A nanobody against an actinomycete DUF86 protein

The target is a DUF86 domain-containing protein from Actinomycetes. Its binding site is almost entirely helical and mixes nonpolar side chains with charged and polar ones.

Target sequence: MPGPCMRREFLILSELRDAAIAARDLVGDLSAPDINADPMRRAALLWQFTVLGEAANQIPDGIRDANPQIPWRAASRMRNRIVHGYWDIDVETLVATAADDLPAMIAELEALIGQFT

Starting binder, a 125-residue nanobody: QVQLVESGGGSVQAGGSLRLSCAASGKNFSANVMGWFRQAPGKEREGVAALIRAIDITYYADSVKGRFTVSLDNAKNTVYLQMNSLKPEDTALYYCAALDFSRTYSTGGKYPFYWGQGTQVTVSA

This is the structural model for those sequences.
């Protein structure tokens, strides 16, 4: 992309990246039982996945279509499950997502954000 | 900066109740995850209860489920811990905590927990 993008899109992408980093770091090398035993960390992890999905929903279609390597819809669906009372997604799913999927997503988001600066 | 001030601790007999309060103040306070930790003498600090204010979801440690309730008064920026059916093993220093993700800057930073100074709860047999 040539030149700086609109400030709104940069801020939303930055929020998305930051929530993904937060979710990854909240899990670290902890297990699902470790997360379940810690109400504050469990709440924080759930909240970061909510922020991640909400930010993904706000990204314009043009950016999403140009960057299909970023799992916009998966993030969106996770947020919808959480806020519509489907937060019975077991913590193992959140831990696996943070460990297995978020590192690549973060790298792709950082590359995309770099085009704005 | 964020300040958290706990109150409501004290001594009570087993089976009794206490209500802890945590008043939050500070410039641009906007934490969405708030809760309570406790630390008994000689033990590690443990999470007790947490609340996600934006979507009104709560979590509890297994040891307190059904006895403790965390809640929030948004108008007063105050989180509460209602503790019922107290047991001697609930004796601990109780800390209010908040996580402020608005300061996540993408590079290497830890999430800032904001902590109160703690309020003592003592439950006698």
């Amino acid at each position: 992309m040539p030149g700086p993008c609109m400030r709104r899109e940069f801020l939303i992408l930055s929020e998305l990246r930051d929530a993904a980093i937060a979710a990854r770091d909240l899990v670290g090398d902890l297990s699902a039982p470790d997360i379940n035993a810690d109400p504050m960390r469990r709440a924080a992890l759930l909240w970061q996945f909510t922020v991640l999905g909400e930010a993904a929903n706000q990204i314009p279609d043009g950016i999403r279509d140009a960057n299909p390597q970023i799992p916009w819809r998966a993030a969106s669906r996770m947020r919808n499950r959480i806020v519509h009372g489907y937060w019975d997604i077991d913590v193992e799913t959140l831990v696996a997502t943070a460990a297995d999927d978020l590192p690549a997503m973060i790298a792709e988001l950082e590359a995309l954000i770099g085009q704005f600066t | 900066q964020v300040q958290l001030v706990e109150s409501g601790g004290g001594s009570v007999q087993a089976g009794g109740s206490l209500r802890l309060s945590c008043a939050a103040s500070g410039k641009n306070f906007s934490a969405n995850v708030m809760g309570w930790f406790r630390q008994a003498p000689g033990k590690e600090r443990e999470g007790v209860a947490a609340l996600i204010r934006a979507i009104d979801i709560t979590y509890y440690a297994d040891s307190v489920k059904g006895r403790f309730t965390v809640s929030l008064d948004n108008a007063k920026n105050t989180v509460y811990l209602q503790m019922n059916s107290l047991k001697p093993e609930d004796t601990a220093l109780y800390y209010c905590a908040a996580l402020d993700f608005s300061r996540t800057y993408s590079t290497g930073g830890k999430y800032p927990f904001y902590w109160g100074q703690g309020t003592q709860v003592t439950v006698s047999a």

Residues are numbered sequentially along each chain, not by an antibody scheme, and every swap is in the binder. All structures and binding changes here are computed, and none has been checked by measurement.

At the start, the binder's CDR1 and CDR2 loops cover the target helix running through P39, M40, A43 and W47, while CDR3 extends to target D18, A22 and L26. Each variant is made from the best design so far, the incumbent, and compared with it.

Against the incumbent, the I52->L + A97->M variant loses heavily on predicted affinity. In CDR2, I52 rests on target A43, L46 and W47, while A97 in CDR3 only grazes target M40. The variant cannot be placed reliably on the target, so its contacts are unknown. Altered branching at 52 or added bulk at 97 could each spoil the fit, and neither swap is kept.

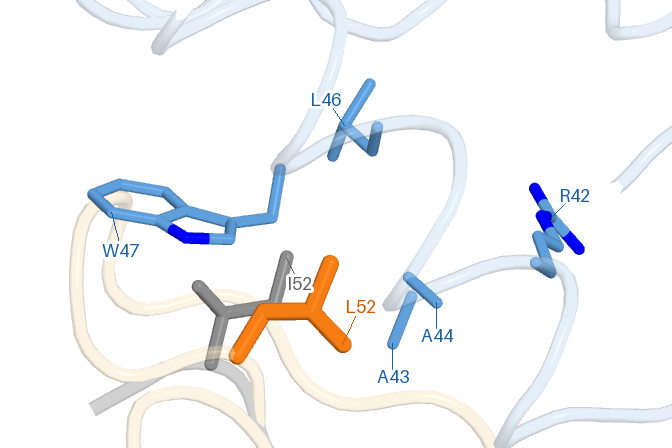
I52->L is overlaid on the earlier pose, with the old side chain gray, the new one orange and target residues, including A43, L46 and W47, blue. Throughout, dashed lines are the polar contacts of just the one model drawn; a bond that most other predictions lack is treated as absent in the text.

Relative to the incumbent, N32->P + G35->Y is predicted to bind far worse. Both positions belong to CDR1, where N32 lies against target W47 and G35 just reaches target M40. No dependable binding geometry emerges. Proline restricts the backbone and tyrosine needs much more room than glycine, so either could be responsible.

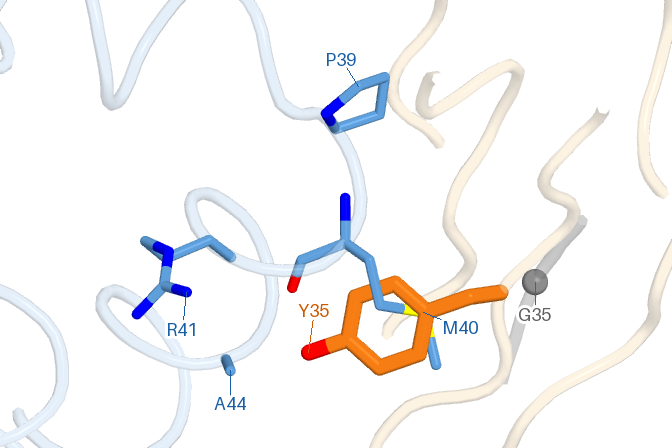
G35->Y is overlaid on the earlier pose beside target P39, M40, R41 and A44.

Computed binding strength for G35->T + Y59->F is far lower than for the incumbent. Y59 in CDR2 spans target P39, R42, A43 and L46, and phenylalanine removes only its hydroxyl, yet the variant's placement is again uncertain. Both replacements of G35 accompany large losses, suggesting little room near target M40, although neither is tested alone.

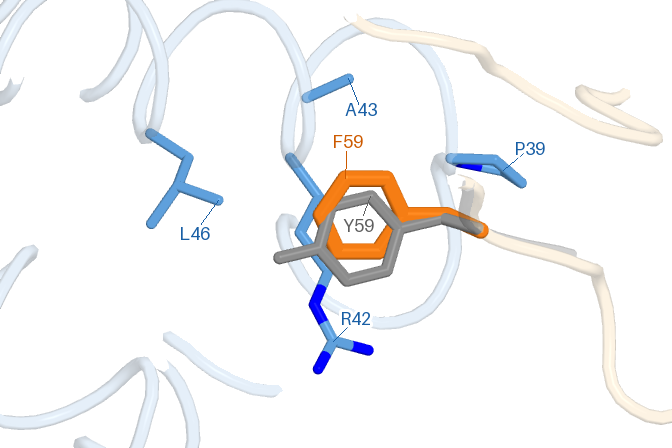
Y59->F is overlaid on the earlier pose beside target P39, R42, A43 and L46.

The modelled interaction made by S102->R + T104->G gains strength, and this variant becomes the incumbent. In CDR3, position 102 has no lasting target contact as serine or arginine. T104 leans on target D18, whereas G104 only brushes target E15 and D18. The contacts do not explain the gain, though a more flexible, more positive loop may suit this acidic patch.

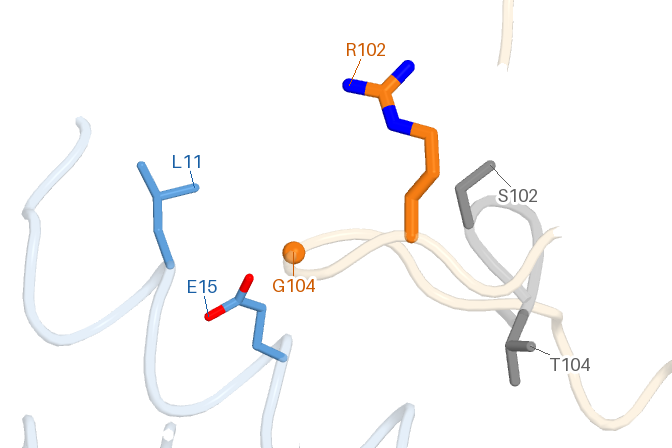
S102->R + T104->G is shown near target L11 and E15, with the old binder overlaid on the new pose.

The affinity of V33->I + I57->L is estimated to be far below the incumbent's. V33 in CDR1 nestles among target M40, A43, A44 and W47, and the larger isoleucine loses the tryptophan. In CDR2, position 57 gives up target L46 for a glancing contact with target I82. CDR3 contacts rearrange too, suggesting that even conservative swaps can unsettle this closely fitted surface.

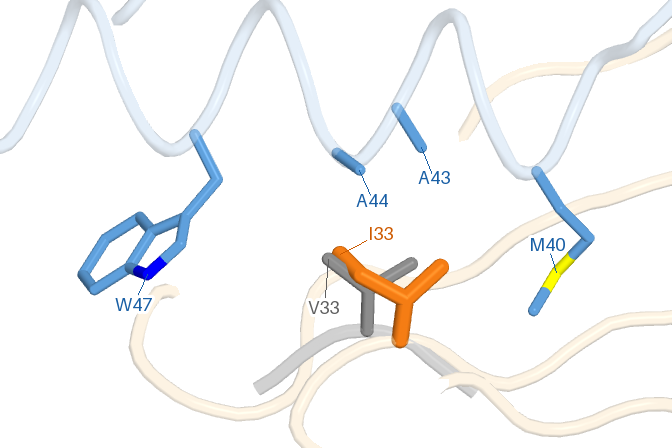
V33->I is shown with target M40, A43, A44 and W47.

It seems from the prediction that A50->I binds far less strongly than the incumbent. The methyl group of A50, in CDR2, sits against target P39 and M40. With isoleucine there, no trustworthy arrangement of the complex is found. This lone swap probably overfills a space suited to a small residue.

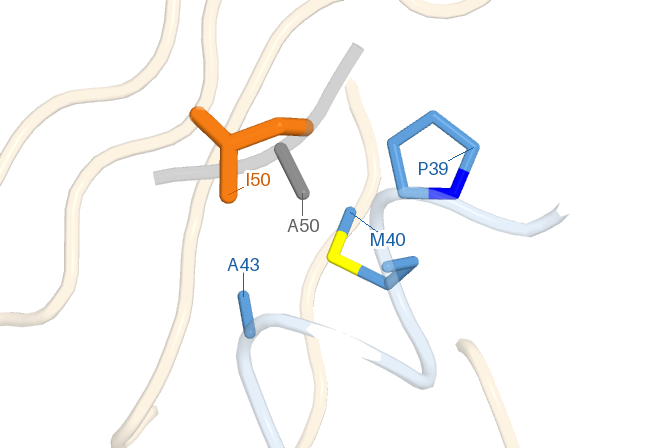
A50->I is shown with target P39, M40 and A43.

Against the incumbent, I55->L wins on predicted affinity and is carried forward. I55 in CDR2 only skims target T50 and I82, whereas leucine settles against target W47. Moving the branch farther from the backbone apparently lets the same nonpolar volume reach the indole ring. The gain comes even though binder L99 loses contact with target M40.

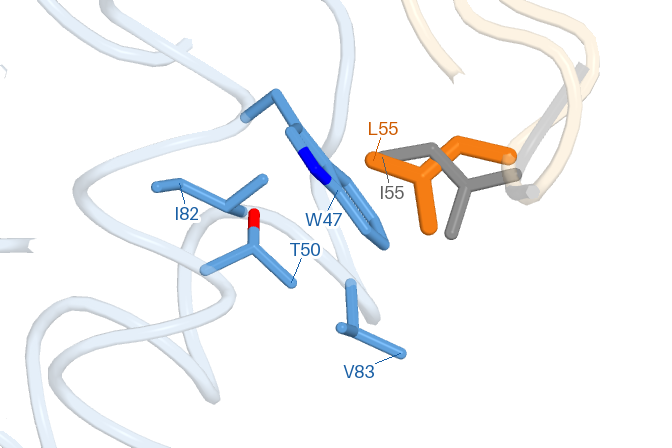
I55->L is shown with target W47, T50, I82 and V83.

Relative to the incumbent, T58->A + K110->S is expected to bind about the same. Neither position 58 in CDR2 nor 110 in CDR3 holds a consistent target contact, before or after. Binder Y105 picks up target I21 without evident benefit, and the incumbent stays.

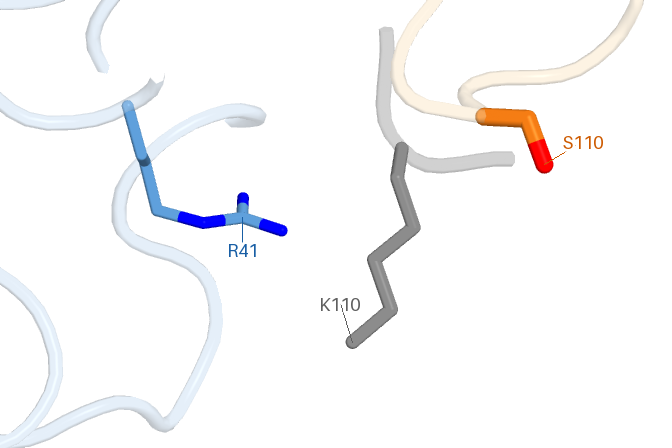
K110->S is shown with target R41.

Computed binding strength for L99->I + P112->K is higher than for the incumbent, so both CDR3 swaps are kept. Position 99 moves from target A44 to M40, while 112 makes no regular contact in either form. The binder shifts: its F101 trades target A22 for A44, its Y111 leaves target R41, and its R103 gains a salt bridge to target E15 and packing against V51. The benefit may come from this reseating, but it cannot be assigned to either swap alone.

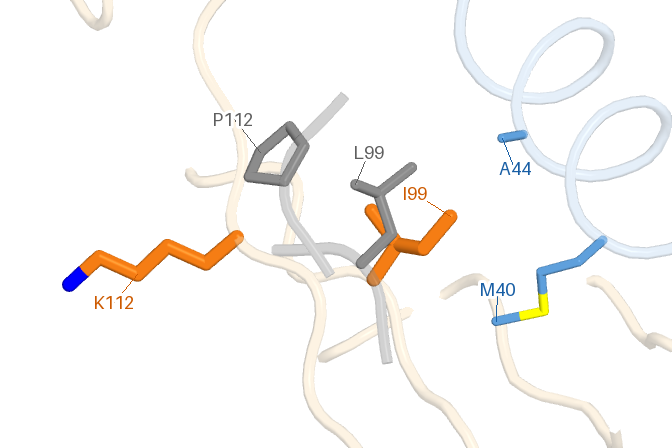
L99->I + P112->K is shown with target M40 and A44.

The modelled interaction made by A50->L loses a great deal of strength against the incumbent. Where alanine fits against target P39 and M40, leucine meets target W87 instead, with the binder in a different pose. Isoleucine and leucine have now each fared badly here, strengthening the inference that size is the constraint.

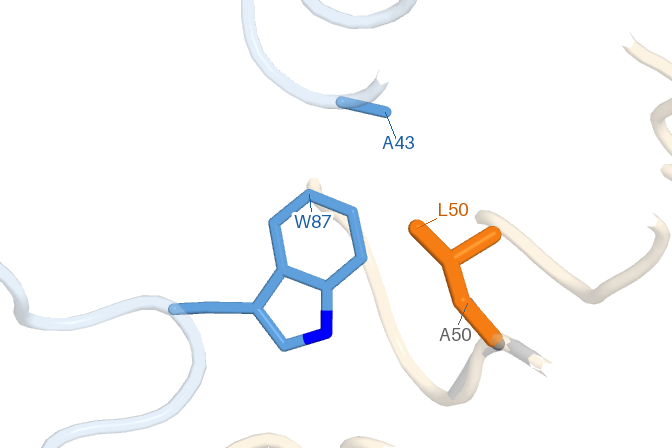
A50->L is shown near target A43 and W87, with the old binder overlaid on the new pose.

The affinity of N32->G + F113->Y is estimated to be close to the incumbent's. Glycine retains only a trace of N32's contact with target W47. In CDR3, F113 presses on target M40, while tyrosine merely skirts target M40 and R41. A new hydrogen bond from binder S106 to target D18 may compensate, or the weakened contacts may matter little. Neither swap is retained.

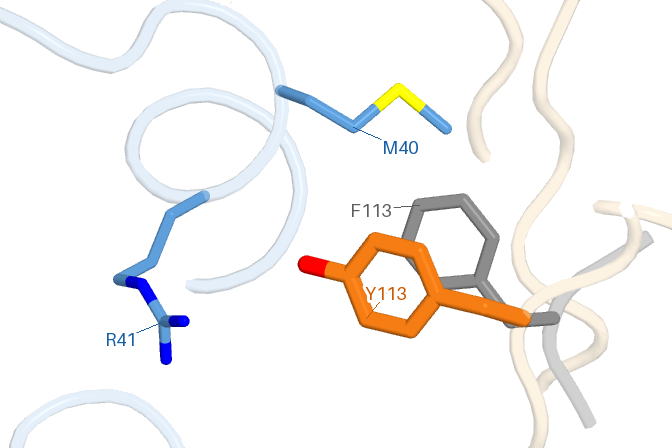
F113->Y, from the paired swap, is shown with target M40 and R41.

It seems from the prediction that F113->Y alone binds about as strongly as the incumbent, which stays. Tyrosine again makes only light contact with target M40 and R41. Position 113 therefore appears to tolerate a hydroxyl, and comparison with the preceding variant suggests that binder N32's side chain is dispensable.

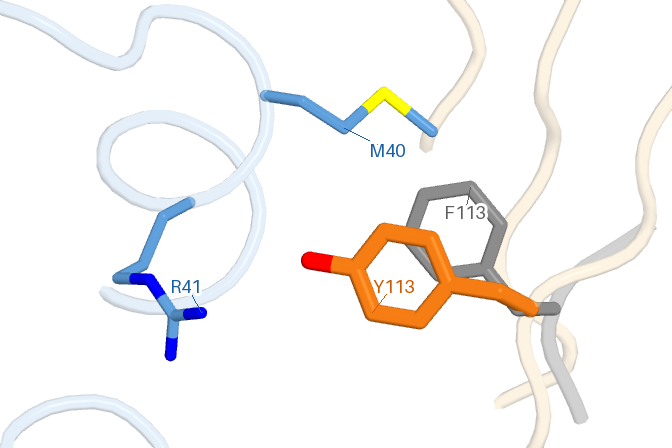
F113->Y, as a single swap, is shown with target M40 and R41.

Against the incumbent, Y59->N + G108->M loses on predicted affinity. Asparagine keeps target P39 and R42, and hydrogen-bonds to the latter, but no longer covers target A43 and L46. In CDR3, G108's backbone hydrogen bond to target D18 disappears, and methionine offers no stable contact in return. Binder I57 also leaves target L46, and binder R103 loses target V51 and a salt bridge to E54. Reduced aromatic packing and a disturbed loop are both plausible causes.

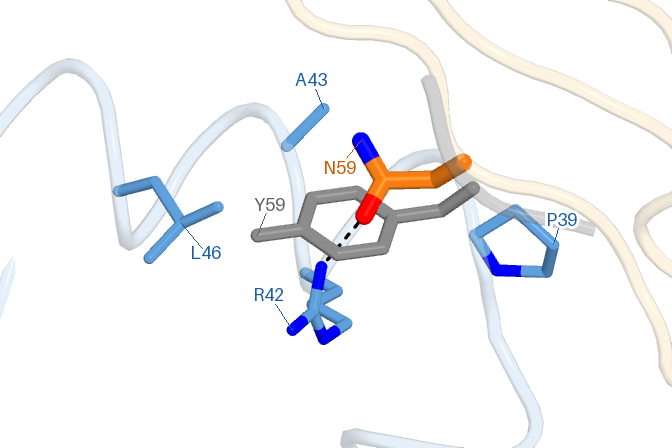
Y59->N is shown with target P39, R42, A43 and L46.

Relative to the incumbent, F29->S is expected to bind much the same, and it is not adopted. This CDR1 position has no persistent target contact with either side chain, which may be why losing the ring matters little. Elsewhere, binder F101 regains target A22 and binder R103 slips off target V51.

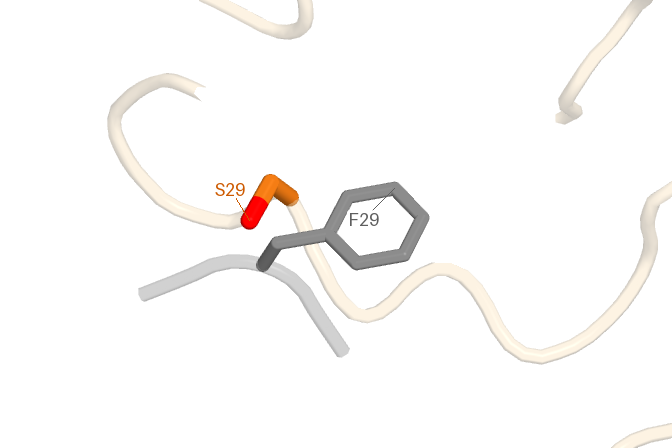
F29->S is shown, with no target residue near enough to draw.

Computed binding strength for L55->I + R103->K is lower than for the incumbent. L55 now lies against target W47 and V83, and isoleucine returns to faint contacts with target T50, I82 and V83. R103 forms salt bridges with target E15 and E54 and rests on V51, whereas lysine holds none of these. Arginine's longer reach and broad guanidinium group may matter beyond charge, but undoing the earlier gain at 55 could itself explain the loss.

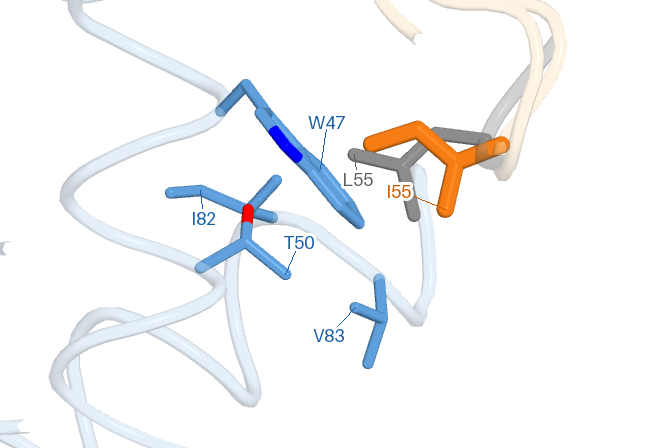
L55->I is shown with target W47, T50, I82 and V83.

The modelled interaction made by F101->Y loses strength against the incumbent. F101 in CDR3 fits against target A44, W47 and Q48, of which tyrosine keeps only Q48. Binder R103 also loses target V51. The hydroxyl is the sole difference, and it probably displaces the ring because it needs both room and a polar partner.

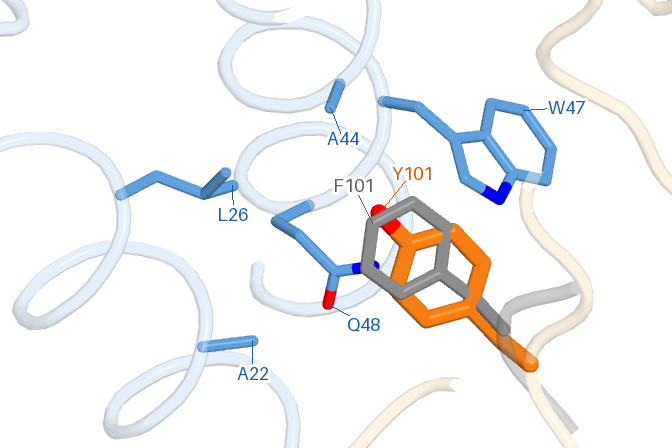
F101->Y is shown with target A22, L26, A44, W47 and Q48.

The best design overall carries I55->L + L99->I + S102->R + T104->G + P112->K. It is predicted to bind far better than the start, and its interface is modelled with confidence.

Final sequence: QVQLVESGGGSVQAGGSLRLSCAASGKNFSANVMGWFRQAPGKEREGVAALIRALDITYYADSVKGRFTVSLDNAKNTVYLQMNSLKPEDTALYYCAAIDFRRGYSTGGKYKFYWGQGTQVTVSA

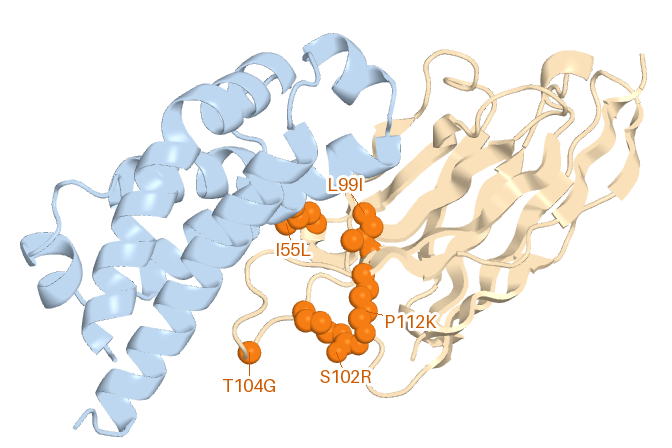
The final complex has the target pale blue, the binder pale orange and the side chains changed from the start as orange spheres.

The predictions favor a binder that fits closely over the target helix from P39 to Q48. Binder V33, I52, I57 and I99 supply aliphatic packing, while F37, Y59 and F113 supply aromatic rings. Single swaps give the clearest preferences: small alanine at 50, leucine over isoleucine at 55 beside target W47, and phenylalanine over tyrosine at 101. At the acidic edge, the favored design sets its R103 against target E15 and E54, and its backbone from T107 to G109 against target D18, though no variant isolates these contributions.

The predictions argue against bulk at binder position 50 and a ring hydroxyl at 101. Less certainly, because the swaps come in pairs, they discourage enlarging G35 or G108, reshaping V33, I52 or I57, and shortening Y59 or R103. Binder positions 29, 58, 110 and 113 appear to tolerate the swaps tried, as does 32 with glycine.